# Shaping a minibinder against a viral tail protein

The starting design is a 77-residue minibinder that rests two helices and their adjoining loops against its target, a tail protein from a viral metagenome.

Starting design: SPPPKGQKLSAEEKAAVVAAALQRMIERRRTGENPVSEDELRYAQRAVRAHAKVPEGELSAASKRRLQELLDELLNQ

Target, possibly one domain of the full protein: MGATIEGLDGGKANVSDDRLHVVNETAFERAVREGNAYAWSWSYDAAALNTALAVKNDSTTKTLVIEKVVVSSDAAGEWQLHSCNVCTTGTGITGTNLNRSSNNVAPASAYENETGNTLASGKLFIEFAVEADKTVVFDNLGIRLGYGQSIGLDTIAASSTLTDGAIIGYFE

Structure prediction before any mutation:
Amino acid sequence: MGATIEGLDGGKANVSDDRLHVVNETAFERAVREGNAYAWSWSYDAAALNTALAVKNDSTTKTLVIEKVVVSSDAAGEWQLHSCNVCTTGTGITGTNLNRSSNNVAPASAYENETGNTLASGKLFIEFAVEADKTVVFDNLGIRLGYGQSIGLDTIAASSTLTDGAIIGYFE
Amino acid sequence: SPPPKGQKLSAEEKAAVVAAALQRMIERRRTGENPVSEDELRYAQRAVRAHAKVPEGELSAASKRRLQELLDELLNQ
Repeated sequence: MGATIEGLDGGKANVSDDRLHVVNETAFERAVREGNAYAWSWSYDAAALNTALAVKNDSTTKTLVIEKVVVSSDAAGEWQLHSCNVCTTGTGITGTNLNRSSNNVAPASAYENETGNTLASGKLFIEFAVEADKTVVFDNLGIRLGYGQSIGLDTIAASSTLTDGAIIGYFE
Repeated sequence: SPPPKGQKLSAEEKAAVVAAALQRMIERRRTGENPVSEDELRYAQRAVRAHAKVPEGELSAASKRRLQELLDELLNQ
């Protein structure tokens, strides 16, 4: 009266001491392991109305899933995470593959100081406050971007401040 | 272009960036190629209000007037 639990790829569950031993892996963790997860980051004094960091999915076959957003500032301020109408200007940056053994390059266009949009140029996802010398992290967001869709971070920042952060996502 | 990494902008430099962004929004409304949404207009108003509250020793009255003039032009498109 025995049974074997076997995964789709032929892996078997480990059983010892009359207990089933499993290892859970999230979709994000799998994407990292497979070389399909990336981070885009900025570190400069962001000004209002320009988008501090914008990322667009250039893949015709995969969805870009936004997993995490990180923002910090040395001064209090209001921030928005929003979709963008365009993502074509500013200082182009390349996403960093979160698996350093992977040679994959993100099928995305990303920009610091994107000037073709302002805050709320598309749809607002989250508006939030950042306190001075604090970091805000949104995790497990699950925001999905199809081909040509983009997301950006923007702030109202009238005073001198240092700001930095990242958008982290994966392709599936 | 963004400022050099790790370098703060003065309030005057930030206001200049905001002024340039307002000028681009005015042009977007004029041409219609990337329309300015009502939400973008409300956010532009919030940004100008935030700069109006900056102490005058940090951001001059002239710079604040310039931002307000650009906002007024944007809204009158």

The binder's opening loop runs along target S43, Y44 and D45. Helix 1 follows the target loop from D45 to N50, while helix 2 meets target L49, I156 and nearby acidic residues. Below, residues belong to the binder unless labelled as the target's, and the baseline is the best design so far.

Nothing here is measured; all structures and outcomes are computed predictions.

## Trial 1: P2G/K5R

In the opening loop, P2 rests on target Y44 and T91, while K5 touches target S43 and forms a salt bridge with target E112. Should P2G/K5R bind worse than the baseline?

Result: No, predicted binding is about the same, and the baseline stays. G2 makes a backbone hydrogen bond to target T91, and R5 keeps the salt bridge while bonding to the backbone of target S41. These bonds may offset the lost packing.

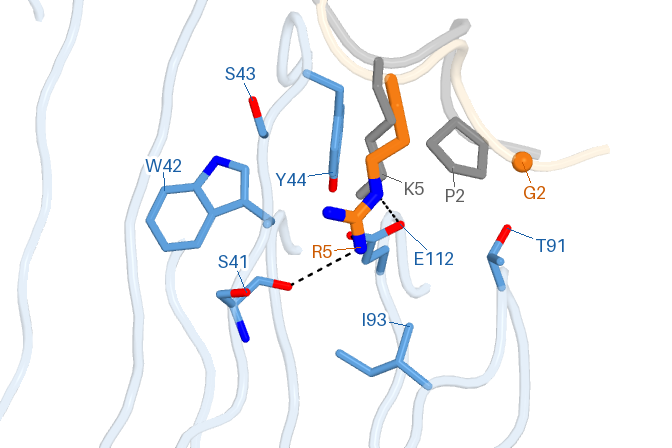
P2G/K5R near target S41, Y44, T91 and E112, with old side chains gray, new ones orange and target residues blue. Only one of the repeated predictions is pictured each time, with dashes for its possible hydrogen bonds; the discussion ignores those that don't recur across predictions.

## Trial 2: P2K/S10T

P2 lies against target Y44 and T91; S10, further along the loop, has no steady partner. What is the likely effect of P2K/S10T?

Result: Likely no real change in predicted binding, so neither mutation is kept. K2 touches target Y44 and N113 and pairs with target E112, but a salt bridge on a presumably mobile chain end may be worth little.

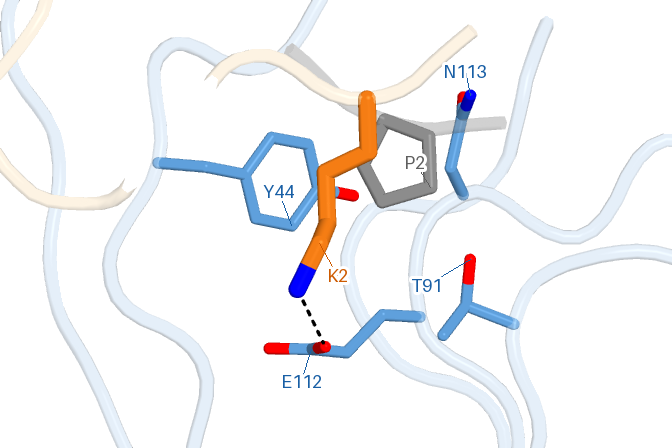
P2K beside target Y44, T91, E112 and N113.

## Trial 3: A21G/A47V

A21 in helix 1 and A47 in helix 2 both contact target L49. Would swapping the baseline for A21G/A47V improve the design?

Result: Yes, an improvement is predicted, and this becomes the baseline. G21 only grazes target L49, while V47 reaches target A48, L49 and I156. Y43 gains a hydrogen bond to the backbone of target L49. Valine plausibly fills this hydrophobic patch better, although neither mutation is tested alone.

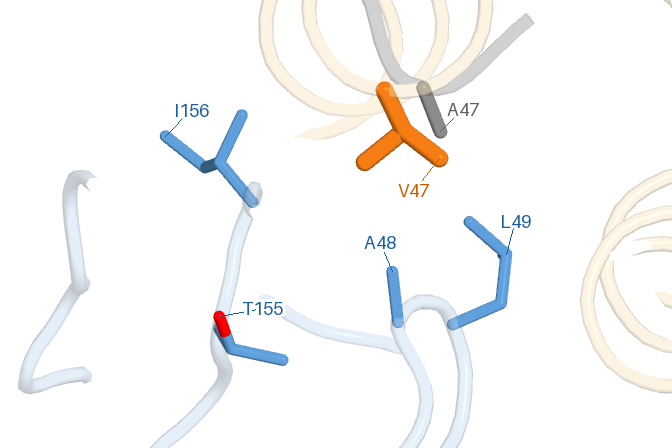
A47V beside target A48, L49 and I156.

## Trial 4: K14L

K14 in helix 1 forms a salt bridge with target D45. If K14L were built, would it beat the baseline?

Result: Probably not; it is predicted to fall far short. L14 touches target A47 and S160, but cannot pair with the aspartate. The lost charge pair probably outweighs the new packing.

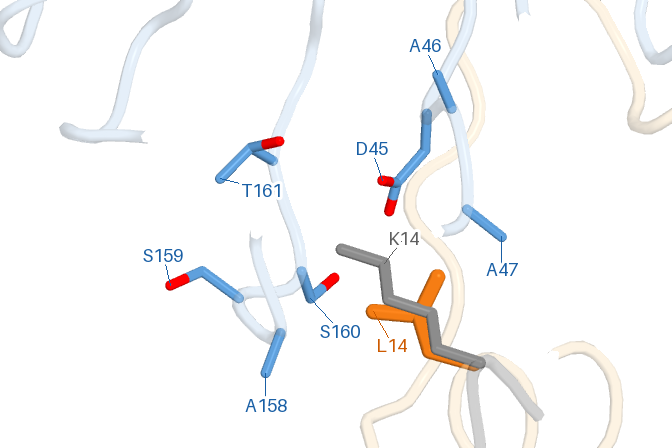
K14L near target D45, A47 and S160.

## Trial 5: V17I/R49E

V17 in helix 1 sits against target A47 and N50, while R49 in helix 2 makes no lasting target contact. Does V17I/R49E strengthen, weaken or preserve binding?

Result: It strengthens binding, by this prediction, and both mutations carry forward. I17 stays on target A47, E49 remains unpartnered, and R28 now touches target A120. The contacts do not clearly explain the gain or show which mutation supplies it.

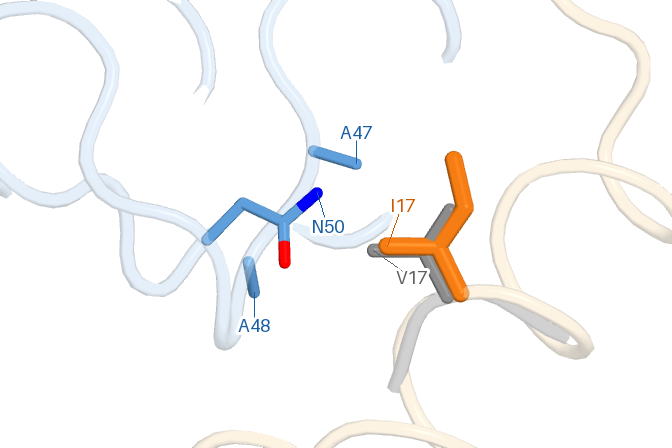
V17I beside target A47, A48 and N50.

## Trial 6: E40A

E40 in helix 2 lies against target L119 and A120 and hydrogen-bonds to the latter's backbone. After E40A, does the binder attach better?

Result: Yes, it is predicted to attach better and becomes the baseline. A40 still touches target L119, and D39 gains a hydrogen bond to the backbone of target L124. A small nonpolar group may suit the neighboring leucine better than a carboxylate, which is costly to strip of water.

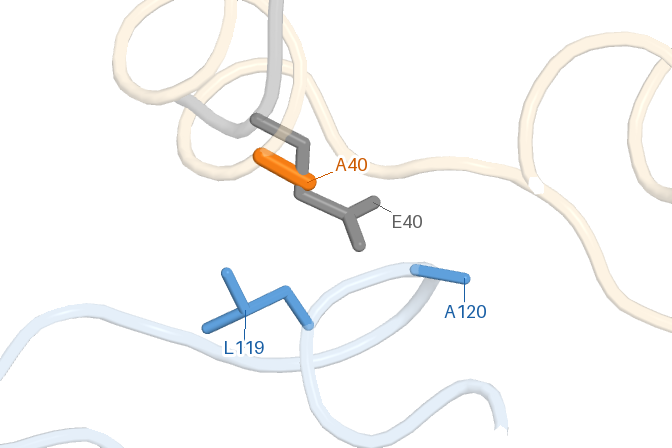
E40A beside target L119 and A120.

## Trial 7: L22I/Y43K

L22 in helix 1 grazes target L49. Y43 in helix 2 nestles among target L49, Q80, L119, D154, T155 and I156, hydrogen-bonding to the backbones of target L49 and T155. Should L22I/Y43K bind worse than the baseline?

Result: Yes, predicted binding is worse. I22 remains peripheral, while K43 forms a salt bridge with target D154 but loses both backbone bonds. The charge pair seems a poor substitute, though L22I may contribute.

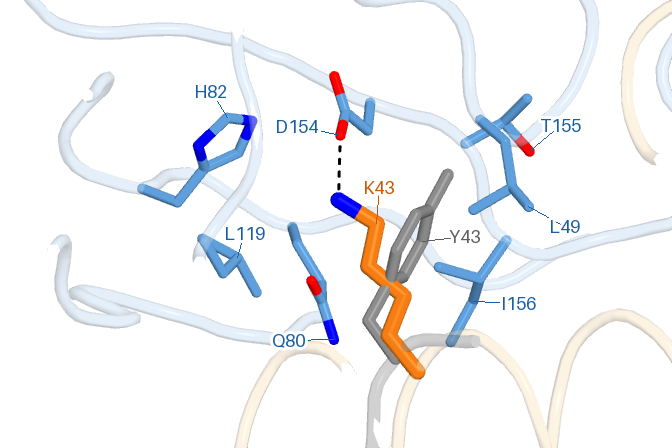
Y43K among target L49, Q80, D154 and T155.

## Trial 8: K5R/A40V

K5 in the opening loop touches target S43, and A40 in helix 2 touches target L119. What is the likely effect of K5R/A40V?

Result: Likely a loss in predicted binding. R5 adds a bond to the backbone of target S43 and V40 also reaches target A120, while K8 leaves target L162. Since K5R is tolerated alongside P2G, suspicion falls on valine's bulk or weaker helix preference, but the cause is not isolated.

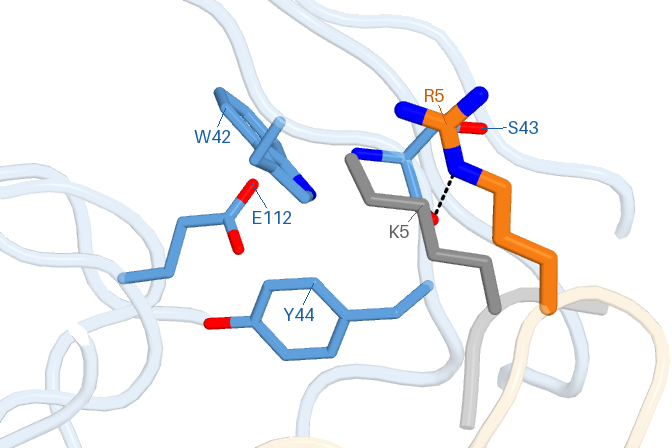
K5R near target S43, Y44 and E112.

## Trial 9: I17V/Y43W

I17 contacts target A47 and N50, and Y43 bonds to the backbones of target L49 and T155. Would switching to I17V/Y43W improve the design?

Result: No, a setback is predicted. V17 keeps both contacts. W43 reaches target W79 but loses target L49 and both hydrogen bonds, and D39 loses its bond to target L124. The larger ring may fit poorly, though reverting position 17 could also matter.

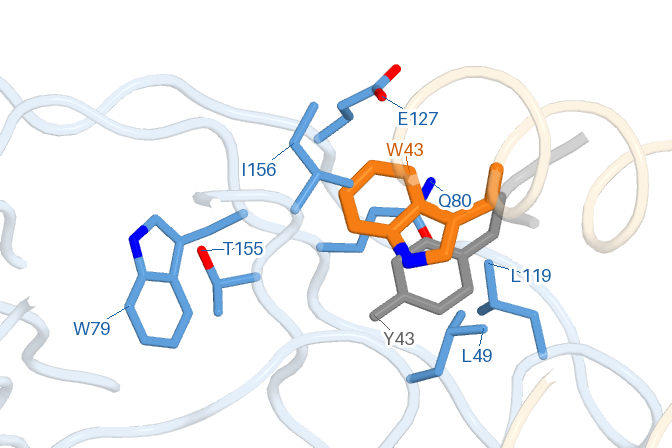
Y43W among target L49, W79, Q80 and T155.

## Trial 10: L22E/A40G

L22 brushes target L49 from helix 1, and A40 meets target L119 from helix 2. If built, would L22E/A40G beat the baseline?

Result: Probably not; it is predicted to fall far short. No reliable binding pose emerges, so new contacts cannot be assigned. Glycine may loosen the helix and glutamate may be unwelcome near a leucine, but both ideas are conjecture.

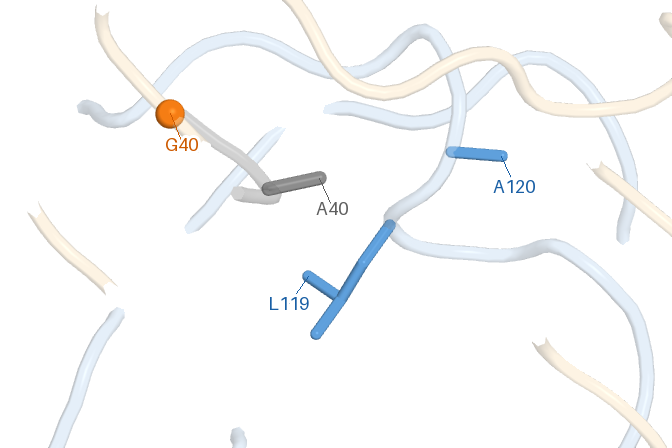
A40G near target L119 and A120, with the variant overlaid on the baseline's pose.

## Trial 11: L9R

L9 in the opening loop rests on target D45, and its backbone hydrogen-bonds to target D45 and S160. Does L9R strengthen, weaken or preserve binding?

Result: It preserves binding, by this prediction, and the baseline stays. R9 retains both bonds and adds one to the backbone of target D45. This position probably works through its main chain, leaving the side chain fairly free.

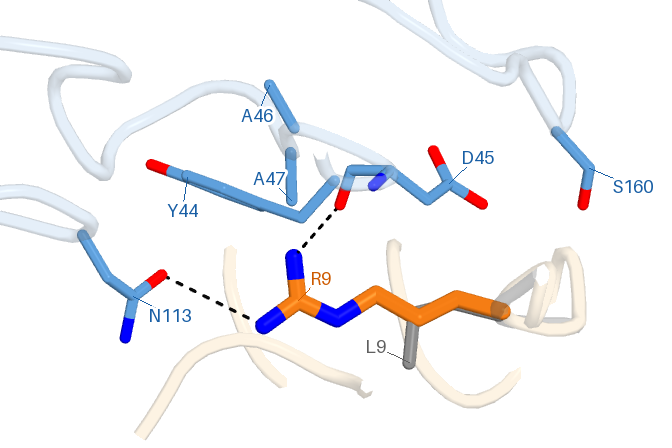
L9R near target Y44, D45 and S160.

## Trial 12: S10G/Y43W

Loop residue S10 skims target S160, while Y43 links the backbones of target L49 and T155. After S10G/Y43W, does the binder attach better?

Result: No, it is predicted to attach far less well. G10 still skims target S160. W43 gains target W79 but loses both hydrogen bonds and its packing against target L49 and L119. Tryptophan again appears ill-fitting, and glycine's flexibility may add to the cost.

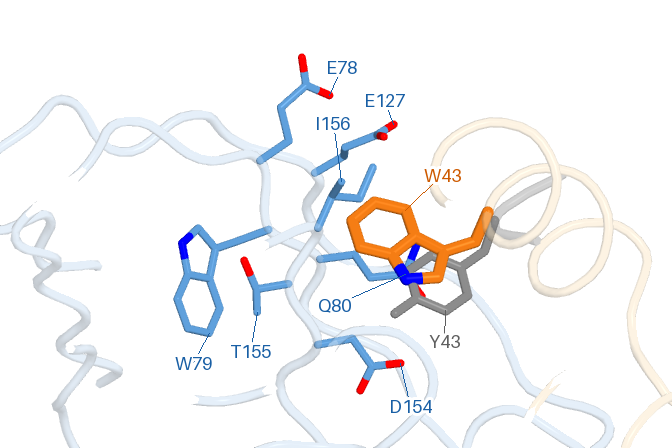
Y43W among target W79, Q80, D154 and I156.

## Trial 13: Y43F

Y43 offers an aromatic ring and a hydroxyl to the site lined by target L49, L119 and T155. Should Y43F, which removes only the hydroxyl, bind worse than the baseline?

Result: Yes, predicted binding is far worse. F43 keeps most of the packing, though not with target L119, and loses both backbone hydrogen bonds. This single mutation strongly suggests that the hydroxyl anchors the ring in place.

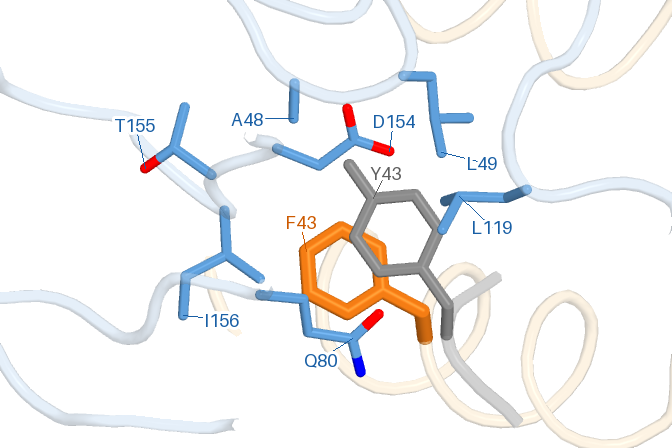
Y43F among target L49, L119, T155 and I156.

## Trial 14: K14E/I17M

In helix 1, K14 pairs with target D45 and bonds to the backbone of target S159, while I17 touches target A47 and N50. What is the likely effect of K14E/I17M?

Result: Likely a loss in predicted binding. E14 bonds to the backbone of target S160 but forfeits the salt bridge. M17 adds a backbone bond to target N50, while R24 loses its bond there. Placing an acid near target D45 is a plausible cause, although the two effects cannot be separated.

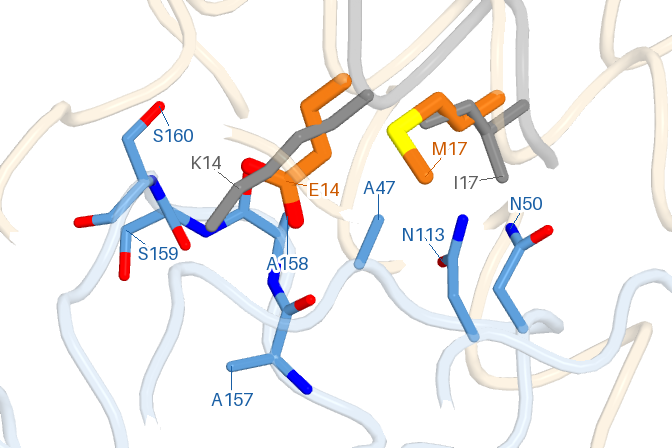
K14E/I17M near target A47, N50, S159 and S160.

## Trial 15: K14L/I17V

K14 engages target D45, S159 and S160, and I17 sits one turn along, on target A47 and N50. Would adopting K14L/I17V improve the design?

Result: No, a setback is predicted. L14 lies against target A47, S159 and S160 without a salt bridge, and V17 holds only target A47. As in trial 4, packing seems unable to replace the positive charge.

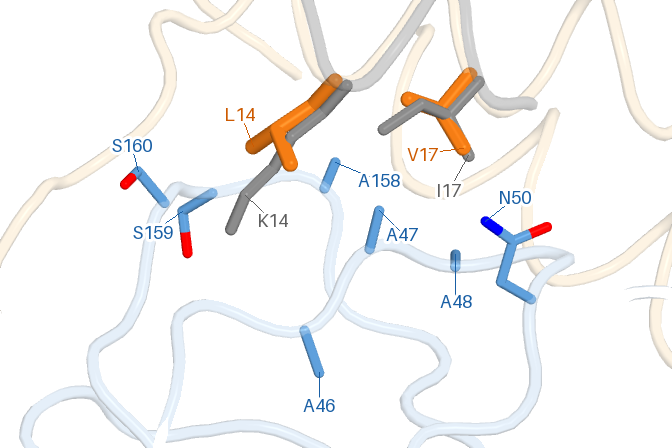
K14L/I17V near target A47, N50, S159 and S160.

## Trial 16: L9M/P35R

L9 makes backbone bonds to target D45 and S160. P35, in the loop between helices 1 and 2, lightly touches target A120 and S121. If built, would L9M/P35R beat the baseline?

Result: Probably not; they are predicted to be even, and the baseline stays. M9 keeps its bond to target D45 but not to target S160, while R35 gains a backbone bond to target S121. The changes may cancel, or each may matter little.

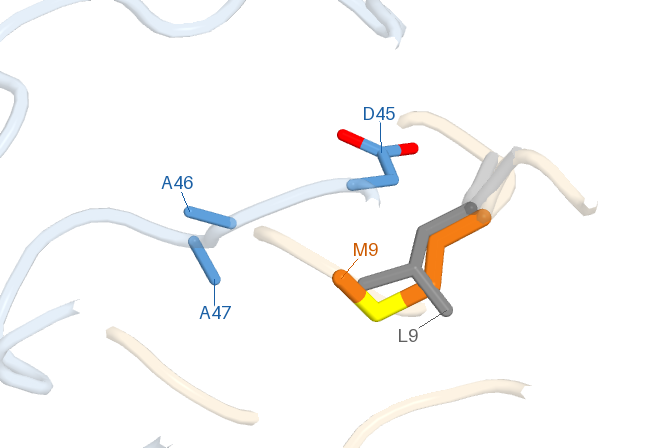
L9M beside target D45, A46 and A47.

## Trial 17: A40V/Y43F

A40 and Y43 share target L119, and Y43 also bonds to the backbones of target L49 and T155. Does A40V/Y43F strengthen, weaken or preserve binding?

Result: It weakens binding greatly, by this prediction. V40 has no stable contact, F43 lacks both bonds, and D39 loses its bond to target L124. Given trial 13, the missing hydroxyl could suffice to explain the loss.

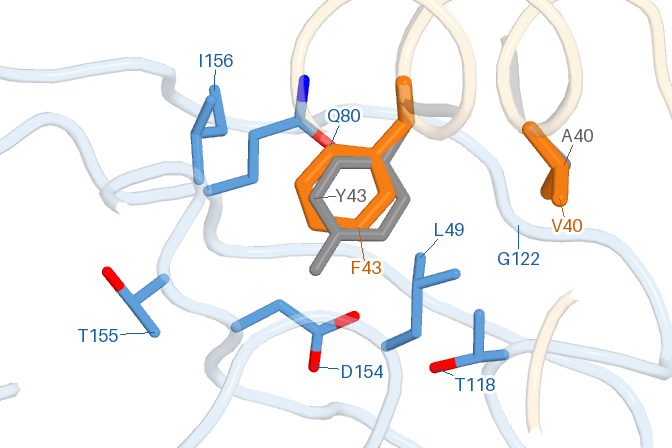
A40V/Y43F near target L49, Q80, T155 and I156.

## What this target wants

The best design is the baseline from trial 6. It carries V17I/A21G/E40A/A47V/R49E and is predicted to bind far better than the start, with a confidently modelled interface.

Final design: SPPPKGQKLSAEEKAAIVAAGLQRMIERRRTGENPVSEDALRYAQRVVEAHAKVPEGELSAASKRRLQELLDELLNQ

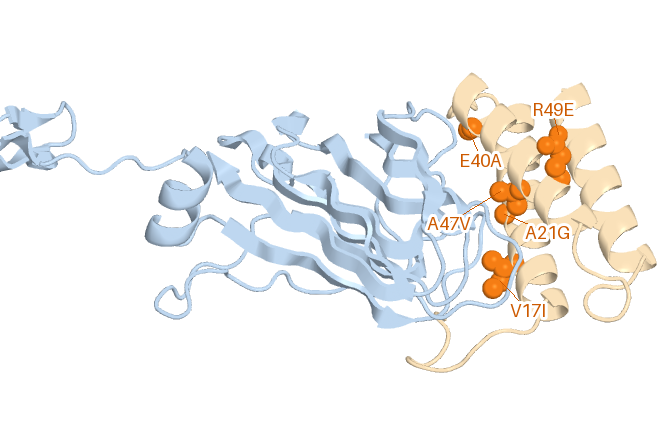
The final complex, with the target pale blue, the binder pale orange and side chains that differ from the start as orange spheres.

The predictions favor two anchors: tyrosine at binder position 43, bonding to the backbones of target L49 and T155, and lysine at position 14, pairing with target D45. Around them, they favor a small alanine at 40 against target L119. V47 on target A48, L49 and I156, and I17 on target A47, also appear suitable, though their gains come jointly with G21 and E49, respectively. The salt bridges from K8 to target D74 and from R46 to target E78 and E127 persist but are untested.

Loop positions 2, 9 and 35 accept the substitutions tried without predicted benefit. The predictions argue against replacing Y43, even with another aromatic, and against making position 14 hydrophobic or acidic. Valine and glycine at 40 also look unfavorable, although they appear only in double mutants.